How does a binder grip a largely helical surface where nonpolar side chains lie among charged ones? It has to cover leucine, isoleucine and alanine without stripping water from nearby acids and bases and leaving them unpartnered. This is the problem at a site on bacterial 7,8-dihydroneopterin aldolase, an enzyme of folate synthesis.

Target sequence: MDKIFIRELALRCIIGIYPEERREKQDIVINVEMHVDLRKAGRSDDLNDTVDYKSIKKAILKLVENSGFQLIESLAEKIADIALANEKVQQVVVTIDKPGALRFAKASAVEITRKRS

Starting binder, a nanobody: EVQLVESGGGLVEAGGSLRLSCVASGLISRLSVMAWFRQVPGQEREFVSHILVIVDLTYYADSVKGRFTISRDNAKNAMYLQMNELKPDDTAVYYCAAQTGTTYRYVDPEGYDFWGQGTQVTVSS

In silico complex, binder last:
């Protein structure tokens, strides 16, 4: 399956359960891998035949800007909802890295895969 | 558990405008997607538009894009469909629908758990 990526979307948000995490924004890094058939768009050069990934990015920014999730799993789930709201997206892989969240590790991270059933 | 009530249908001349409303009540906190569908007698329900509740991200069927606008008022638990430049082909019963989003089937009627009773829109030439 062909893919469209939003890579290394670096944002700040309230995320986590600890009191300091509820008060201070943390850095997160989001990767979105959208599985889309790109053959039609590649042949037509018509914007209507592809995924408007700028609109998807803007929706993710709006979600994160207003968020206060406790779990990065919950944030990842909502990002998957945004990607799959576009009918052309058949499957999405969402990765969220929370750098510095664990002692002795670079980051804690989740990766989820979701598709239309 | 969730009730949807549409209003705002009626008779309008071609080129005219109507605004449909859908008020949601009951256990609405888990709704993730709301949508408008329409149906002509003898045909399947046709997707018109949907809105992703958490960020108000909107999508439209090609046949209505640029003419119809979906929106929400969270304080009123209401969803709207502003229909401009109406054509006779827009004549149908319009349904409000909602889902919790577990299947990601946003343009298929089978993906929706809750439905309104429908409101008739008739566009005369």
């Amino acid at each position: 399956m062909d893919k469209i990526f939003i890579r290394e979307l670096a944002l700040r948000c309230i995320i986590g359960i600890y009191p300091e995490e509820r008060r201070e924004k943390q850095d997160i890094v989001i990767n979105v891998e959208m599985h889309v058939d790109l053959r039609k768009a590649g042949r037509s050069d018509d914007l209507n035949d592809t995924v408007d990934y700028k609109s998807i990015k803007k929706a993710i920014l709006k979600l994160v800007e207003n968020s206060g999730f406790q779990l990065i799993e919950s944030l990842a789930e909502k990002i998957a909802d945004i990607a799959l709201a576009n009918e052309k997206v058949q499957q999405v892989v969402v990765t969220i890295d929370k750098p510095g969240a664990l002692r002795f590790a670079k980051a804690s991270a989740v990766e989820i895969t979701r598709k239309r059933s | 558990e969730v009730q949807l009530v549409e209003s705002g249908g009626g008779l309008v001349e071609a080129g005219g405008s109507l605004r449909l409303s859908c008020v949601a009540s009951g256990l609405i906190s888990r709704l993730s997607v709301m949508a408008w569908f329409r149906q002509v007698p003898g045909q399947e329900r046709e997707f018109v538009s949907h809105i992703l509740v958490i960020v108000d991200l909107t999508y439209y069927a090609d046949s209505v894009k640029g003419r119809f606008t979906i929106s929400r008022d969270n304080a009123k638990n209401a969803m709207y469909l502003q229909m401009n430049e109406l054509k006779p082909d827009d004549t149908a019963v319009y349904y409000c629908a909602a889902q919790t989003g577990t299947t990601y089937r946003y343009v298929d009627p089978e993906g929706y758990d809750f439905w309104g009773q429908g409101t008739q829109v008739t566009v005369s030439s």

Every structure and outcome here reflects a computed view of the interface, and none is a laboratory measurement. Numbering is sequential along each chain rather than by an antibody scheme. Mutations are always in the binder, and each mutant is made from and compared with the template, the best design so far.

## Mutant 1: Y104L

Y104, in CDR3, lies against target D81, L84, R114 and R116, with a backbone hydrogen bond to R116. How would Y104L change engagement with the target?

It greatly weakens predicted engagement, and the template stays. The binder can no longer be placed reliably. Leucine is nonpolar, but probably lacks the reach and flat face needed to span these side chains.

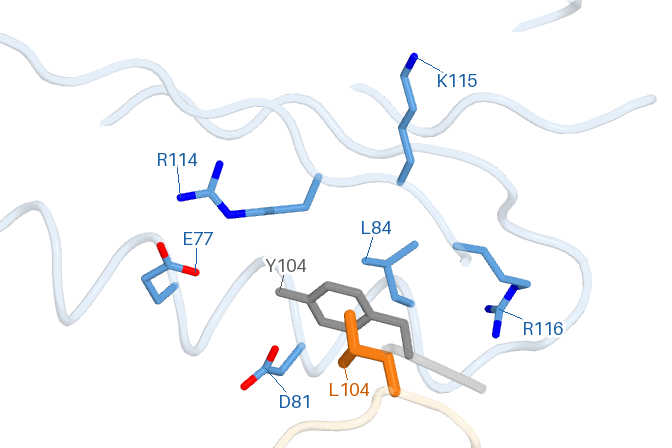
Y104L, with the old side chain gray, the new one orange, and target residues including D81, L84, R114 and R116 blue. These views use one predicted model apiece and draw its polar contacts as dashes; some don't hold up in repeat predictions, and the text doesn't count them.

## Mutant 2: I28T/Y106F

I28, in CDR1, has no lasting contact with the target, while Y106, in CDR3, rests on target L84 and A85. Does I28T/Y106F make a better binder?

No, it is predicted to be about the same, and the pair is not kept. T28 stays out of contact, and F106 covers the same residues as tyrosine. The hydroxyl looks dispensable, though paired mutations can mask each other.

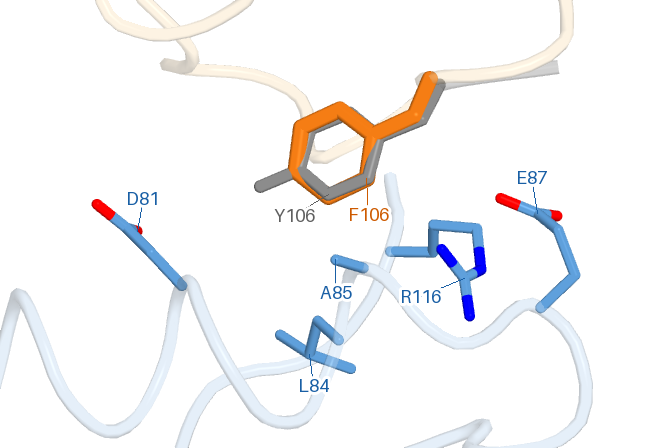
Y106F beside target D81, L84, A85, E87 and R116.

## Mutant 3: V107T

V107, in CDR3, leans against target E87. Is binding tighter or looser after V107T?

Neither, really, in the prediction, so valine stays. T107 keeps the contact and adds a hydrogen bond to target E87. That bond may only repay the cost of taking both polar groups away from water.

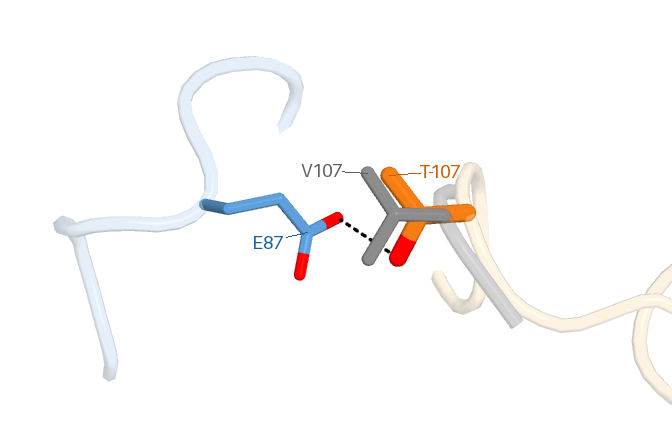
V107T beside target E87.

## Mutant 4: Y104F

Y104F removes the hydroxyl from the ring that meets target D81, L84, R114 and R116. Should someone ordering this mutant expect better or worse binding than the template's?

Neither; predicted binding is about the same, and tyrosine stays. F104 keeps those neighbors and adds target A80, but loses the backbone hydrogen bond. Binder Y106 gains hydrogen bonds to target D81, while binder I54 leaves target K78. Set beside Y104L, this suggests that the aromatic ring is what matters.

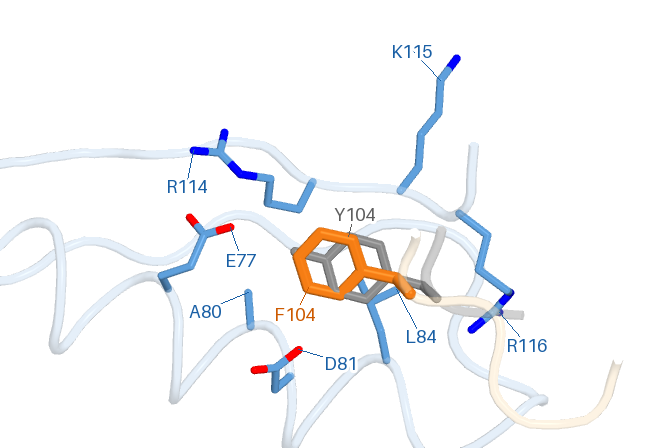
Y104F among target A80, D81, L84, R114 and R116.

## Mutant 5: Y106G

Y106G removes the whole side chain that covers target L84 and A85. Does it push affinity up or down?

Predicted affinity goes far down, so the template is unchanged. No dependable binding arrangement emerges. Glycine probably leaves the nonpolar patch uncovered, and may also make CDR3 too flexible.

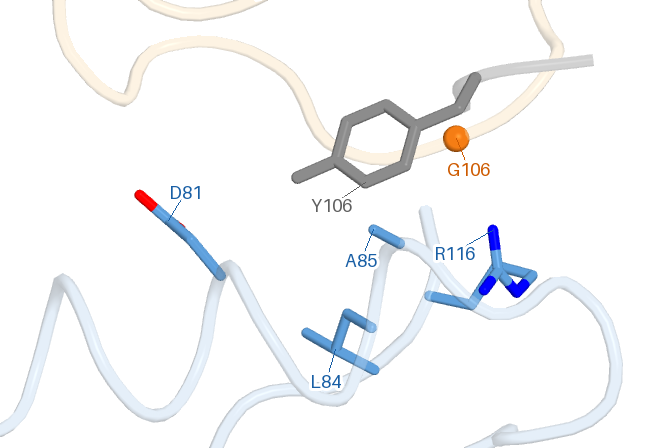
Y106G beside target D81, L84, A85 and R116.

## Mutant 6: L57I/V107Y

L57, in CDR2, touches target A59, and V107 touches target E87. What is the net effect of L57I/V107Y?

It is a large net loss in predicted binding, and both mutations are dropped. The binder's placement becomes too uncertain to read contacts from. Branching nearer the backbone at 57 or added bulk at 107 could be responsible, and this mutant cannot separate them.

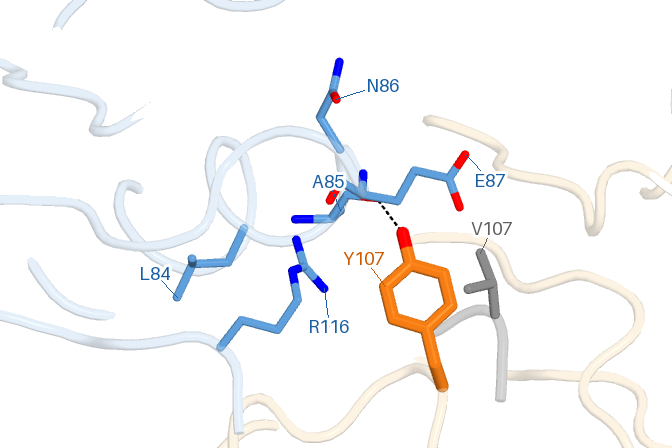
V107Y beside target L84, A85, N86, E87 and R116.

## Mutant 7: V55F/Y106L

V55, in CDR2, nestles among target K62, L63 and I82, with a backbone hydrogen bond to K62. Binder Y106 covers target L84 and A85. How would V55F/Y106L change engagement?

Modelled engagement weakens sharply, and the template stays. No convincing complex forms. Phenylalanine may crowd a space that suits valine, leucine may be a poor substitute for the ring at 106, or both.

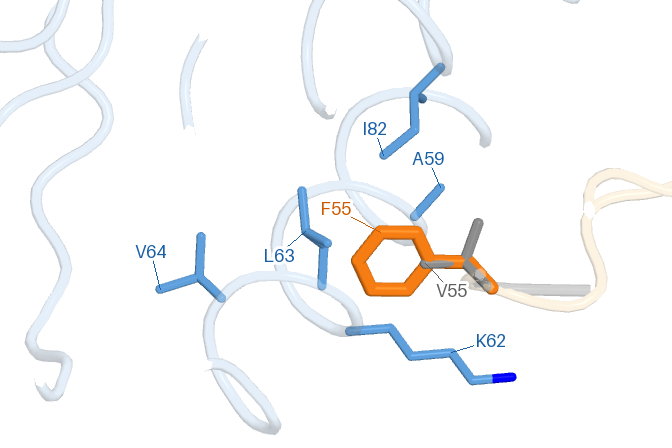
V55F laid onto the earlier design's pose, near target A59, K62, L63 and I82.

## Mutant 8: S32R/Q99L

Neither S32, in CDR1, nor Q99, in CDR3, touches the target consistently. Does S32R/Q99L make a better binder?

Yes, by prediction it does, and this becomes the template. R32 forms a salt bridge with target D81, while L99 remains out of contact. Binder I54 leaves target K78, and binder T103 loses its backbone-to-backbone hydrogen bond with target S117. Arginine reaching an acid that serine cannot is a plausible explanation, but L99 might help by shaping CDR3, so the credit belongs to the pair.

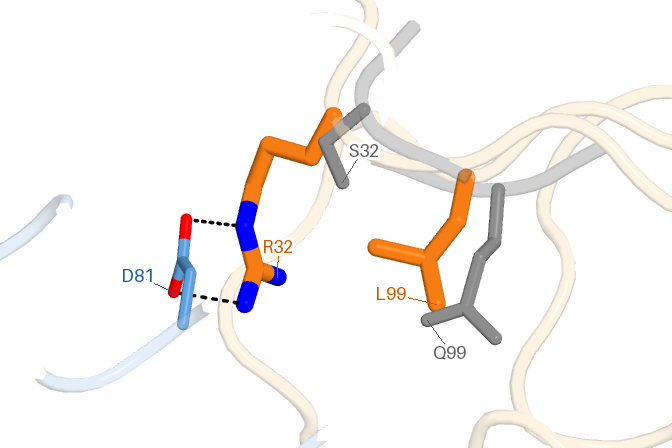
S32R/Q99L shown with target D81.

## Mutant 9: Y59V/Y104L

Y59, in CDR2, lies over target A85 and N86, while Y104 spans target D81, L84, R114 and R116. Is binding tighter or looser after Y59V/Y104L?

It is predicted to be far looser, and neither mutation is kept. The binder finds no well-defined position. Y104L alone does similar harm in the starting design, so it may be enough to explain this loss.

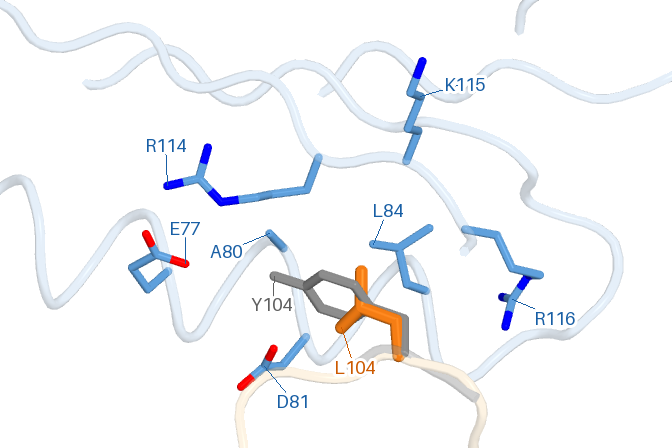
Y104L among target A80, D81, L84, R114 and R116.

## Mutant 10: Y106F

Y106 still rests on target L84 and A85 in the template carrying S32R/Q99L. Would an order for Y106F be expected to deliver better or worse binding?

Better; predicted binding improves, and Y106F joins the template. F106 touches the same residues, so the contacts do not explain the gain. A less polar ring may suit this patch, but I28T/Y106F makes little difference in the starting design. Either I28T hides a benefit there, or the benefit depends on S32R/Q99L.

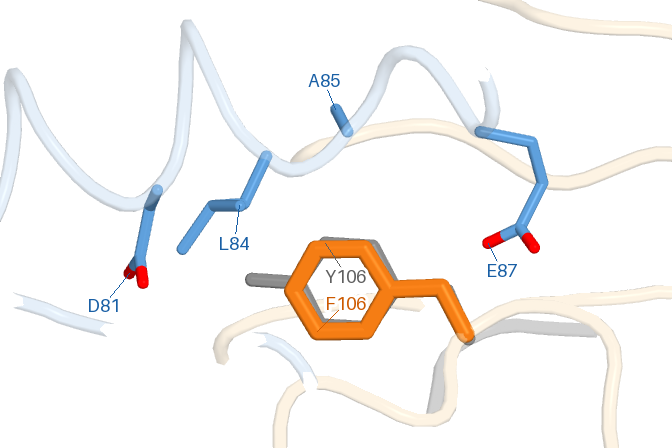
Y106F beside target D81, L84, A85 and E87.

## Mutant 11: Y59V

Y59V puts a small branched side chain in place of the ring over target A85 and N86. Does it push affinity up or down?

In neither direction, the prediction suggests, and tyrosine stays. V59 only grazes target A85, which binder L52 now also touches. The ring at 59 seems to contribute little, which supports blaming Y104L for the loss in Y59V/Y104L.

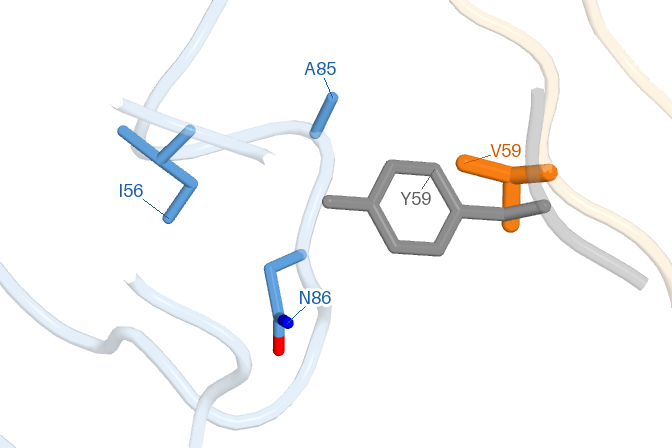
Y59V near target I56, A85 and N86.

## Mutant 12: I54Q/V107N

I54, in CDR2, contacts target L63, and V107 contacts target E87. What is the net effect of making both polar with I54Q/V107N?

It is a net loss in computed binding, and the template stays. Q54 trades target L63 for K78, and N107 hydrogen bonds to target E87. Gains elsewhere include a salt bridge from binder D56 to target K62, but binder V55, Y104 and F106 lose their packing against target K62, R116 and L84, respectively. The new polar contacts apparently fail to repay the lost packing, though neither mutation can be singled out.

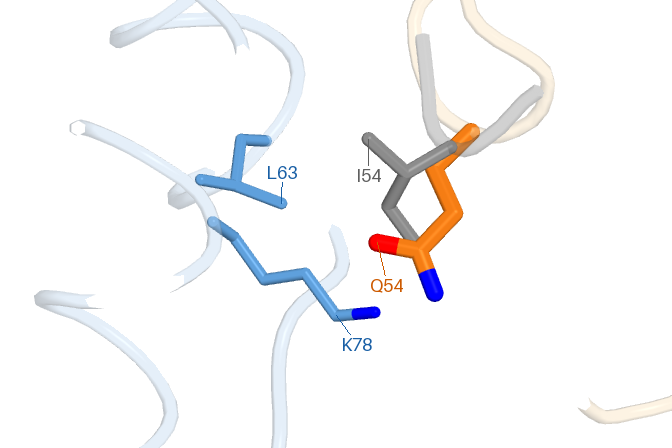
I54Q near target L63 and K78.

## Mutant 13: Y104F

In the template carrying S32R/Q99L/Y106F, Y104 still meets target D81, L84, R114 and R116. How would Y104F change engagement now?

It leaves predicted engagement essentially unchanged, and tyrosine stays. F104 retains those contacts and the backbone hydrogen bond to target R116, and adds target A80. In both backgrounds, the ring appears sufficient without its hydroxyl.

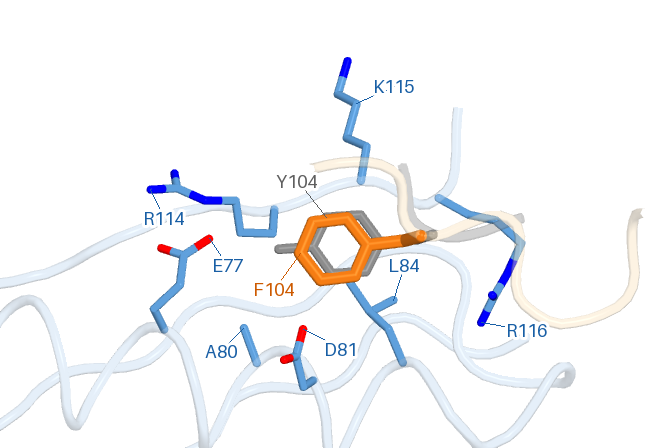
Y104F among target E77, A80, D81, L84, R114 and R116.

## Mutant 14: I54F/F106I

I54 touches target L63, and F106 covers target L84 and A85. Does I54F/F106I, which adds a ring in CDR2 and removes one from CDR3, make a better binder?

No, it is predicted to make a worse one, and is set aside. F54 reaches target L63, K78, D81 and I82, while I106 keeps only target A85. Binder H50 and D56 gain polar contacts, but binder V55 and L57 lose their packing against target K62 and A59, respectively. Uncovering target L84 may be costly, or F54 may displace its neighbors. Broader contact at one position need not improve the whole interface.

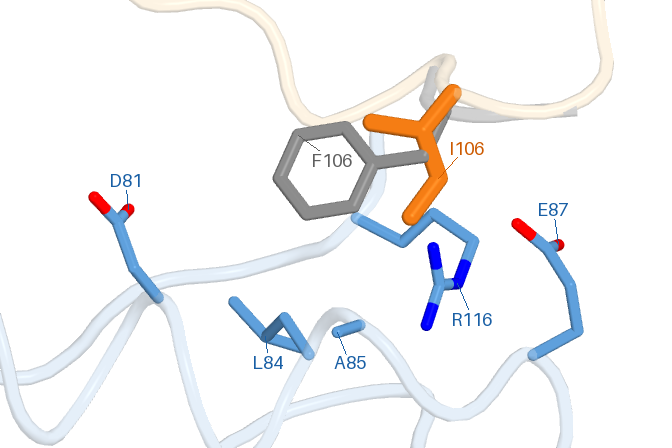
F106I beside target D81, L84, A85, E87 and R116.

## Mutant 15: V55Y/V107Y

V55 fits against target K62, L63 and I82, and V107 against target E87. Is binding tighter or looser after V55Y/V107Y?

It is much looser in the prediction, so both valines stay. Y55 merely brushes target K62, losing the backbone hydrogen bond and its nonpolar partners, and binder L57 leaves target A59. Y107 spreads over target A85, N86 and E87 and makes backbone hydrogen bonds there. The contacts suggest that a ring is too large at 55, but V107Y also appears in another large loss and may share the blame.

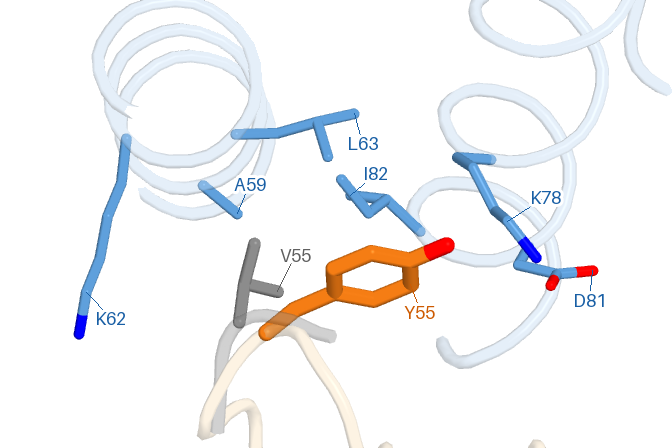
V55Y near target A59, K62, L63 and I82.

## The resulting design

The best design overall carries S32R/Q99L/Y106F. Its interface is modelled with confidence, and it is predicted to bind far better than the starting nanobody.

Final sequence: EVQLVESGGGLVEAGGSLRLSCVASGLISRLRVMAWFRQVPGQEREFVSHILVIVDLTYYADSVKGRFTISRDNAKNAMYLQMNELKPDDTAVYYCAALTGTTYRFVDPEGYDFWGQGTQVTVSS

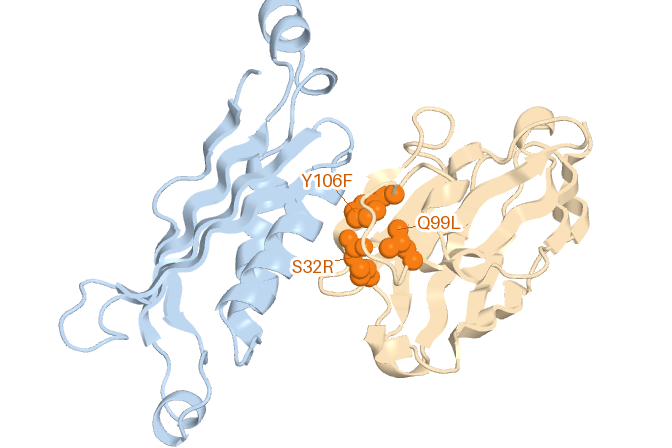
The whole final complex, with the target pale blue, the binder pale orange, and side chains that differ from the start as orange spheres.

The predictions favor aromatic rings at binder positions 104 and 106, around target L84. At 104, tyrosine and phenylalanine serve about equally. At 106, over target L84 and A85, phenylalanine is preferred once S32R/Q99L is present. That pair is favored as a unit, with R32 supplying a positive partner for target D81.

In CDR2, the favored design keeps aliphatic side chains at 52, 54, 55 and 57 against target A59, L63 and I82, although 52 is never varied and the others change only in paired mutations. Binder position 59 tolerates valine, and 107 accepts valine or threonine.

The predictions argue most directly against leucine at 104 and glycine at 106. With less certainty, they also disfavor aliphatic replacements at 106, rings at 54, 55 or 107, and giving up nonpolar packing in exchange for extra polar contacts.